User: How can a nanobody grip a site where exposed leucines and a tryptophan lie among charged side chains and open loop backbone? The target is a bacterial methylated-DNA--[protein]-cysteine S-methyltransferase.

Target sequence: MFNIGGCSFPGVSRELPVSENYRKIWEVVRRIPPGKVATYGQVARLAGLGGQARMAGYALHAAPEEIGIPWHRVINARGQISLPRENGQYDLQKTLLEAEGIVFRNETVDLQRYRWRPEQENN

Starting nanobody: QVQLVESGGGLVQPRGSLRLSCAASGFIIEYYLVSWYRQAPGKEREMVSTIVPDVDKKNYSDSVKGRFTISRDNAKNTVYLHMNSLKPEDTAVYYCNANSLKSNPWGQGTQVTVSS

Co-folded model of the target and the binder:
């Protein structure tokens, strides 16, 4: 059971449901084009949740299948896949990124080359 | 309840053609890595072809390149394997697999038999 939401702040109703924050993250992730990547921190910041990179990771895991977001295009700030190798999820993400033309070198993606830059979004 | 259902297998003469279908329910196949595998008696299951989500990137094993074509029809939530120039060596049970972070369902398989 994952419970990261539901906190209330004095003087302001902070009862944004976990699903509302997740929806913001999903909307950002949906914009990442094929052949590009974003980091968890970048996704959180673009979703208005700066400083909450771990929440971006949780939201990707929680995405309903019918939404079909491109979760595979999100990697960590070192340019690496964070998913475990033992359950096949690392290899799945790597396969999907490689199919989009992303090249790994020593298990690392060159973020300078491949990072999504939405301010220059024209595709 | 996610499910894949293969169809279209059968008995065919050499140099014949078949179209296999892999219909998805309970999820949107467009967002999954979809693969066809095959397994002949006494052999290990081998990858035949893949189609990736979102982009039209397709891969084929060397044994089927130029003869088989994978395609996706998002409106029908279905992936196809168009098999041409069939050879006896293509005789196998063909399986569809869809893979994502959430699930990795397999179909139950459809038999393709290429007579000699």
């Amino acid at each position: 059971m994952f419970n990261i939401g539901g906190c209330s702040f004095p003087g302001v109703s902070r009862e944004l449901p976990v699903s509302e924050n997740y929806r913001k993250i999903w909307e950002v992730v949906r914009r990442i084009p094929p052949g590009k990547v974003a980091t968890y921190g970048q996704v959180a910041r673009l979703a208005g949740l700066g400083g909450q990179a771990r929440m971006a990771g949780y939201a990707l895991h929680a995405a309903p299948e019918e939404i079909g977001i491109p979760w595979h295009r999100v990697i960590n700030a070192r340019g690496q896949i964070s998913l475990p190798r033992e359950n096949g999820q690392y290899d799945l993400q790597k396969t999907l990124l490689e199919a989009e033309g992303i090249v790994f070198r020593n298990e690392t993606v060159d973020l300078q080359r491949y990072r999504w830059r939405p301010e220059q979004e024209n595709n | 309840q996610v499910q894949l259902v293969e169809s279209g297998g059968g008995l065919v003469q050499p140099r014949g053609s078949l179209r296999l279908s892999c219909a998805a329910s309970g999820f949107i196949i467009e967002y999954y890595l979809v693969s066809w595998y095959r397994q002949a008696p006494g052999k290990e299951r081998e990858m035949v072809s893949t189609i990736v989500p979102d982009v039209d990137k397709k891969n084929y094993s060397d044994s089927v390149k130029g003869r088989f074509t994978i395609s996706r029809d998002n409106a029908k939530n279905t992936v196809y394997l168009h098999m041409n120039s069939l050879k006896p060596e293509d005789t196998a049970v063909y399986y569809c697999n869809a893979n994502s972070l959430k699930s990795n369902p397999w179909g139950q398989g459809t038999q393709v038999t290429v007579s000699s």

Advisor: It must cover nonpolar surface while giving buried polar groups partners. All structures and outcomes here are computed predictions, untested by experiment. Numbering is sequential along each chain, not by an antibody scheme. Each design edits the template, the best nanobody so far.

User: What does tyrosine 32 to alanine do in CDR1?

Advisor: Tyr32 hydrogen-bonds to and lies against target Glu65. Predicted affinity is essentially unchanged, so the template stays. Ala32 makes no steady contact, but binder Phe27 and Ile28 engage Glu65, perhaps compensating.

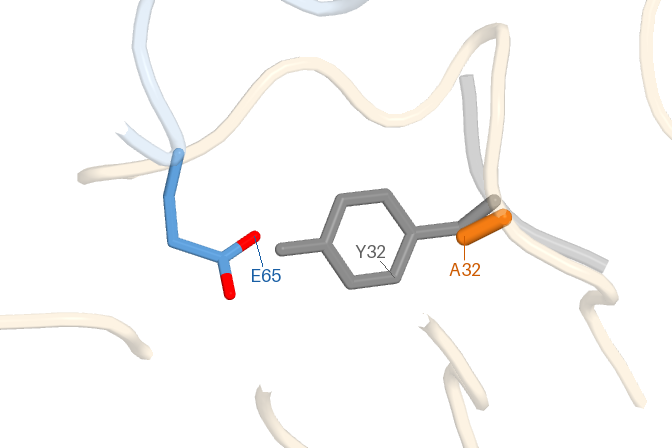
Tyrosine 32 to alanine beside Glu65, with the old side chain gray, the new orange and target residues blue. The close-ups each come from a single predicted structure, whose polar contacts are dashed; only those that persist from model to model count as bonds in the text.

User: And tyrosine 32 to phenylalanine, with serine 103 to glycine?

Advisor: Tyr32 bonds to target Glu65, while CDR3's Ser103 has no steady partner. This is a far poorer predicted binder and is dropped. No reliable pose emerges. Since alanine is tolerated at 32, losing the hydroxyl alone seems an insufficient explanation.

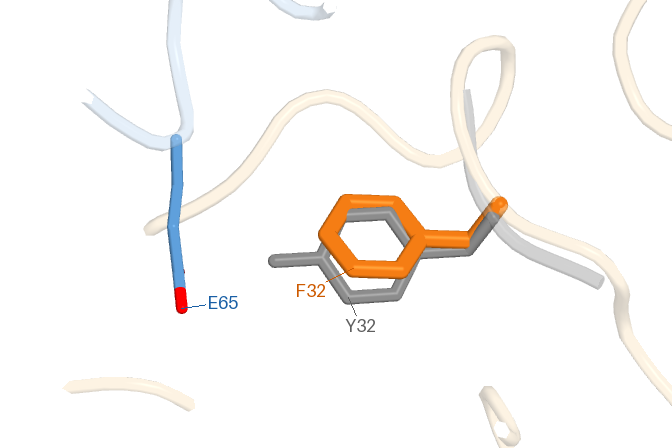
Tyrosine 32 to phenylalanine near target Glu65, overlaid on the template's pose.

User: What about aspartate 54 to glycine in CDR2?

Advisor: Asp54 forms a salt bridge with target Arg73. The modelled interface rates about the same, and the template stands. Gly54 has no lasting contact, suggesting the bridge adds little.

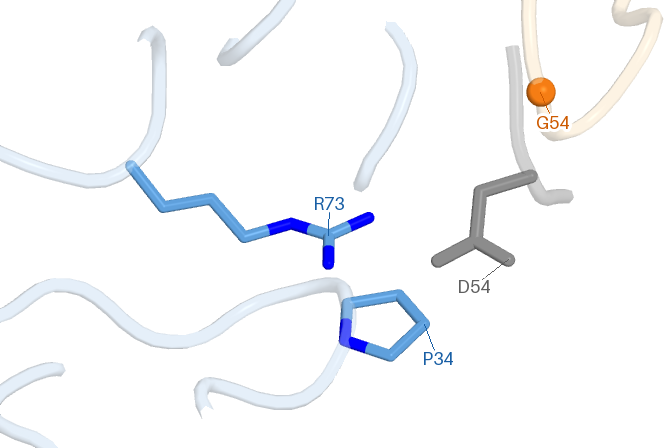
Aspartate 54 to glycine, with target Pro34 and Arg73.

User: Leucine 33 to methionine?

Advisor: In CDR1, Leu33 rests on the target's helical Leu92 and Leu96. The edit is expected to enhance affinity, making this the template. Met33 touches only Leu92, so contacts do not explain the gain.

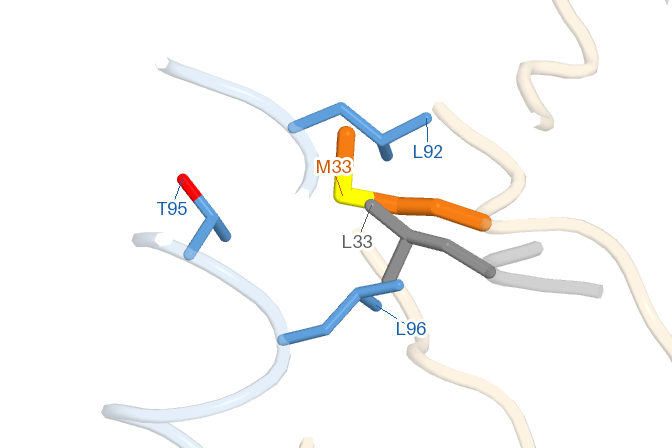
Leucine 33 to methionine, with target Leu92, Thr95 and Leu96.

User: Phenylalanine 27 to leucine, plus proline 53 to valine?

Advisor: CDR1's Phe27 grazes target Glu65, and CDR2's Pro53 sits on target Leu96. The modelled interface deteriorates, so neither is kept. Leu27 lies against Glu65, but Val53 loses Leu96 and binder Met33 leaves target Leu92. A loosened hold on that helix may be responsible.

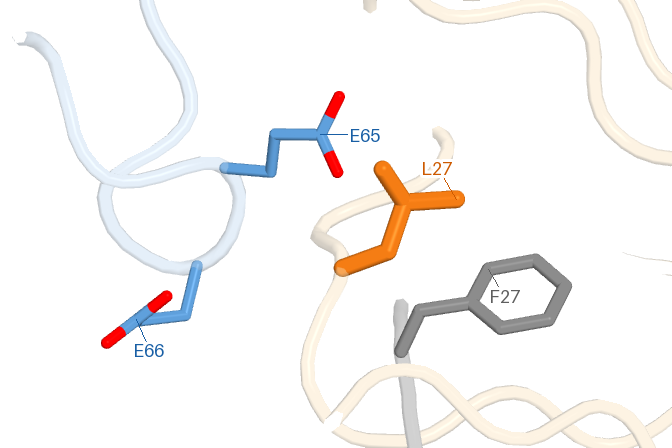
Phenylalanine 27 to leucine, with target Glu65 and Glu66.

User: Valine 55 to isoleucine, with asparagine 99 to arginine?

Advisor: CDR2's Val55 contacts target Pro34 and Glu100, and CDR3's Asn99 contacts target Leu92. This is expected to be a much stronger binder and becomes the template. Both positions keep their partners, Arg99 adds a hydrogen bond to target Asn87's backbone, and binder Ser100 and Lys102 bond to target Glu65. Arginine's reach and isoleucine's bulk could each help, but their contributions cannot be separated.

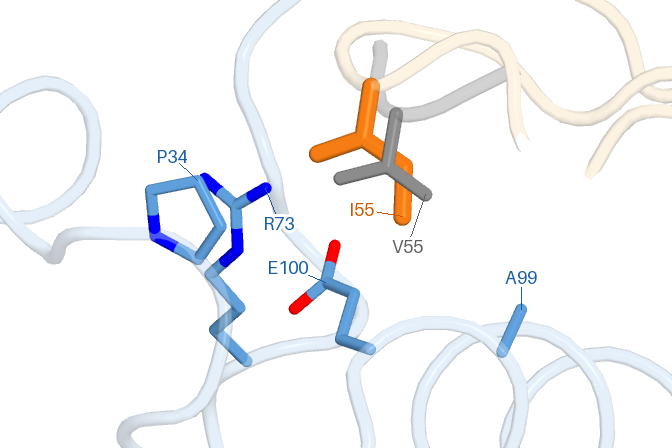
Valine 55 to isoleucine, with target Pro34, Arg73, Ala99 and Glu100.

User: Aspartate 56 to glycine?

Advisor: Asp56, in CDR2, has no steady target contact. Predicted affinity barely moves, and the template remains. Gly56 is equally unengaged, which probably explains the tolerance.

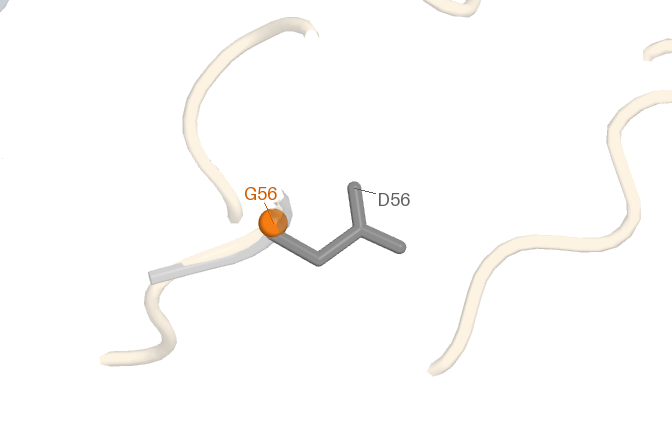
Aspartate 56 to glycine, with no target residue close enough to draw.

User: How about serine 100 to asparagine, leucine 101 to isoleucine and serine 103 to lysine in CDR3?

Advisor: Ser100 hydrogen-bonds to target Glu65, which Ser103 brushes, and Leu101 contacts target Trp71, Leu83 and Gln89. The design is a comparable predicted binder and is not adopted. Lys103 gains a salt bridge to Glu65, while Asn100 loses the hydrogen bond and Ile101 loses Leu83. These changes may cancel.

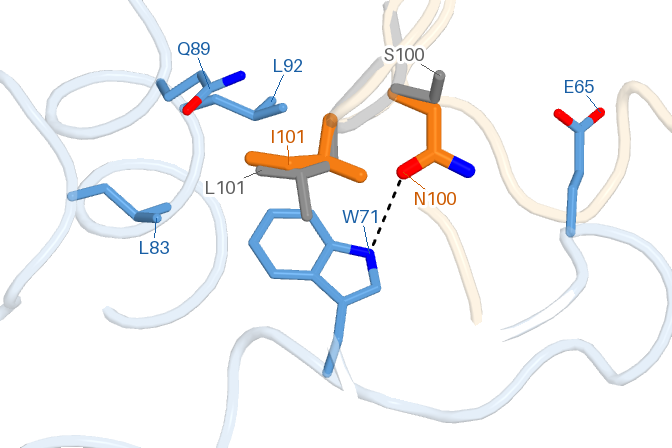
Leucine 101 to isoleucine and serine 100 to asparagine, with target Glu65, Trp71, Leu83, Gln89 and Leu92.

User: Methionine 33 to leucine, valine 52 to threonine and serine 100 to glycine?

Advisor: In this template, Met33 covers target Leu92 and Leu96, CDR2's Val52 covers target Leu96 and Ala99, and Ser100 bonds to target Glu65. The modelled interface improves, and all three enter the template. Leu33 and Thr52 keep those partners, while Gly100 only skims target Trp71 and Leu92. Binder Val2, Phe27 and Ile28 take up Glu65, so the loops may settle better, though no single edit can be credited.

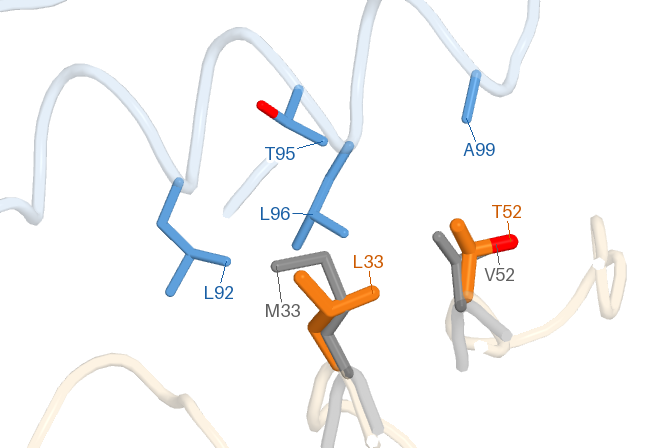
Methionine 33 to leucine and valine 52 to threonine, with target Leu92, Thr95, Leu96 and Ala99.

User: Leucine 101 to glutamate?

Advisor: Leu101 now nestles among target Leu60, His61, Trp71 and Leu83. The edit is expected to reduce affinity sharply and is discarded. The complex has no dependable pose, probably because burying a carboxylate in this largely nonpolar pocket is costly.

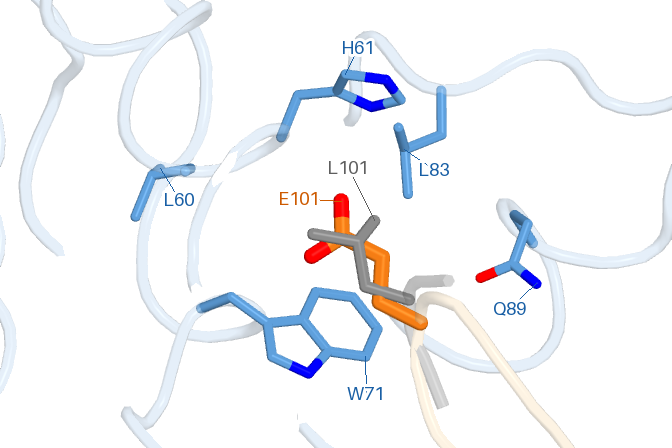
Leucine 101 to glutamate, with target Leu60, His61, Trp71, Leu83 and Gln89.

User: Tyrosine 31 to isoleucine, glycine 100 to isoleucine and leucine 101 to methionine?

Advisor: CDR1's Tyr31 lies across target Gly68, Ile69, Pro70 and His72, Gly100 skims target Trp71 and Leu92, and Leu101 fills its pocket. This is expected to be a far weaker binder, so the template holds. Its placement is too uncertain to read contacts. Losing the flat ring, crowding position 100 or refitting the pocket could each contribute.

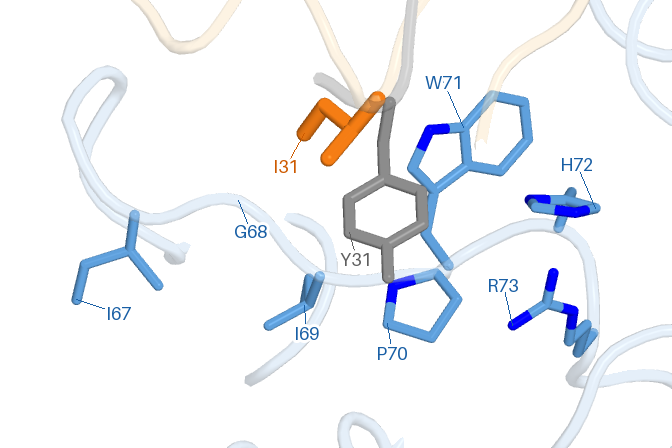
Tyrosine 31 to isoleucine, overlaid on the template's pose beside target Ile67 through Arg73.

User: Tyrosine 31 to phenylalanine, alone?

Advisor: Tyr31 spans the target stretch from Gly68 to His72. Expected affinity stays level, leaving the template in place. Phe31 keeps the same partners, suggesting the hydroxyl is dispensable.

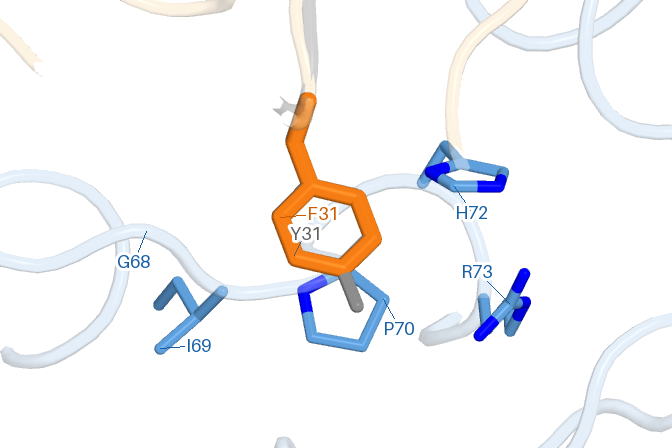
Tyrosine 31 to phenylalanine, with target Gly68, Ile69, Pro70, His72 and Arg73.

User: Isoleucine 28 to leucine, with arginine 99 to glutamate?

Advisor: CDR1's Ile28 touches target Glu66 and Gly68 and bonds backbone to backbone with Glu65. Arg99 now bonds to target Gly88's backbone and rests on Leu92. The modelled interface deteriorates greatly, and both edits are dropped. Leu28 barely reaches Glu66, and Glu99 keeps only Leu92. Glutamate cannot donate arginine's hydrogen bond, but either edit could cause the decline.

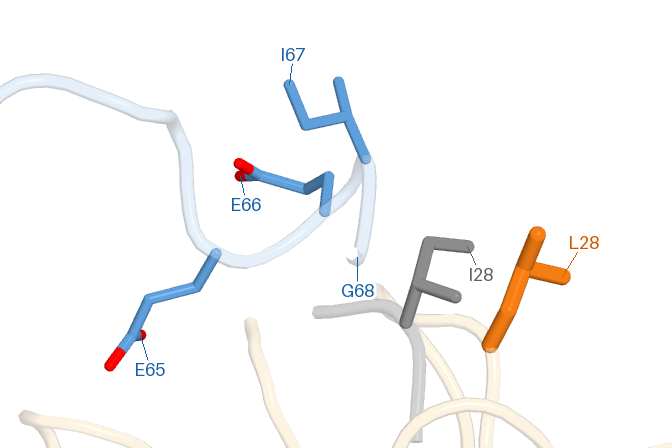
Isoleucine 28 to leucine, with target Glu65, Glu66, Ile67 and Gly68.

User: Phenylalanine 27 to serine, aspartate 54 to serine and glycine 100 to asparagine?

Advisor: Phe27 leans on target Glu65, Asp54 pairs with target Arg73 near Glu100, and Gly100 makes only glancing contacts. Predicted affinity is similar, so the template continues. Ser27 barely contacts the target and Ser54 loses the bridge. Asn100 touches Glu65 and hydrogen-bonds to target Trp71, possibly offsetting those losses.

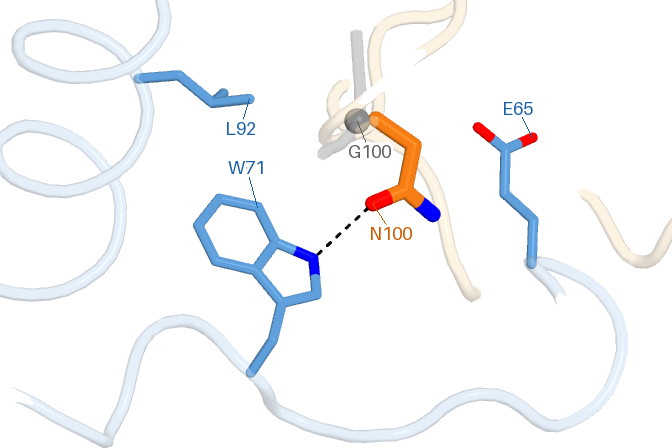
Glycine 100 to asparagine, with target Glu65, Trp71 and Leu92.

User: Lysine 102 to asparagine in CDR3?

Advisor: Lys102 hydrogen-bonds to target Ala63's backbone. The modelled interface is no better or worse, and lysine stays. Asn102 bonds to target His61's backbone instead, so a neutral polar group apparently suffices.

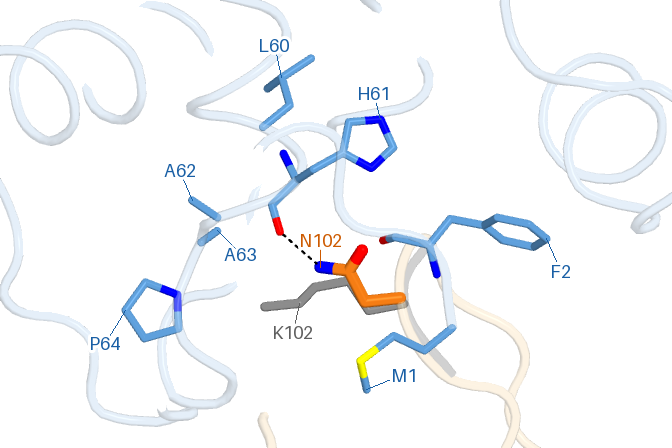
Lysine 102 to asparagine, with target Met1, Phe2 and Leu60 through Pro64.

User: Tyrosine 31 to phenylalanine, aspartate 54 to glutamate and aspartate 56 to glycine?

Advisor: Tyr31 covers the target's Gly68 loop, Asp54 pairs with target Arg73, and Asp56 is unengaged. This is an equivalent predicted binder, so the template is retained. Phe31 keeps target Gly68 and Ile69, and Gly56 stays free. Glu54 preserves the bridge but still neighbors target Glu100, whose repulsion may offset it.

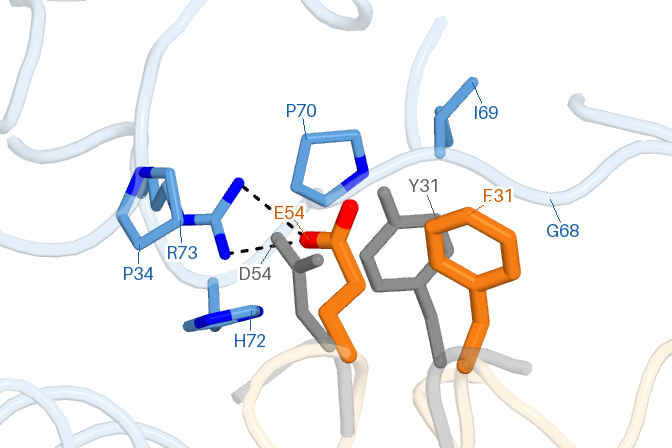
Tyrosine 31 to phenylalanine and aspartate 54 to glutamate, with target Pro34, Gly68, Ile69, Pro70, His72 and Arg73.

User: Which design is best overall?

Advisor: The template carrying Thr52, Ile55, Arg99 and Gly100, with Leu33 restored, is a far better predicted binder than the start, and its interface is modelled confidently.

Final nanobody: QVQLVESGGGLVQPRGSLRLSCAASGFIIEYYLVSWYRQAPGKEREMVSTITPDIDKKNYSDSVKGRFTISRDNAKNTVYLHMNSLKPEDTAVYYCNARGLKSNPWGQGTQVTVSS

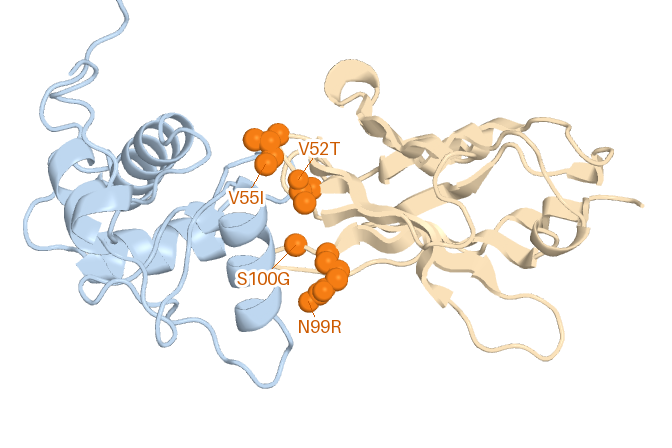
The final complex, target pale blue and binder pale orange, with side chains that differ from the start as orange spheres.

User: What does this target want from a binder?

Advisor: The predictions favor an aliphatic side chain at binder position 101, in the target's Leu60, Trp71 and Leu83 pocket, and an aromatic ring at 31 over the Gly68 loop. Binder Leu33, Thr52, Pro53 and Ile55 supply mostly nonpolar cover from target Leu92 to Glu100. Binder Arg99 and Ile28 hydrogen-bond to target backbone and appear worth keeping, though neither is tested alone. Binder positions 54, 56 and 102 tolerate the substitutions tried, and salt bridges bring no clear gain.

The predictions most clearly disfavor glutamate at 101. They also count against the combinations Leu28 with Glu99, Phe32 with Gly103, Leu27 with Val53, and Ile31 with Ile100 and Met101.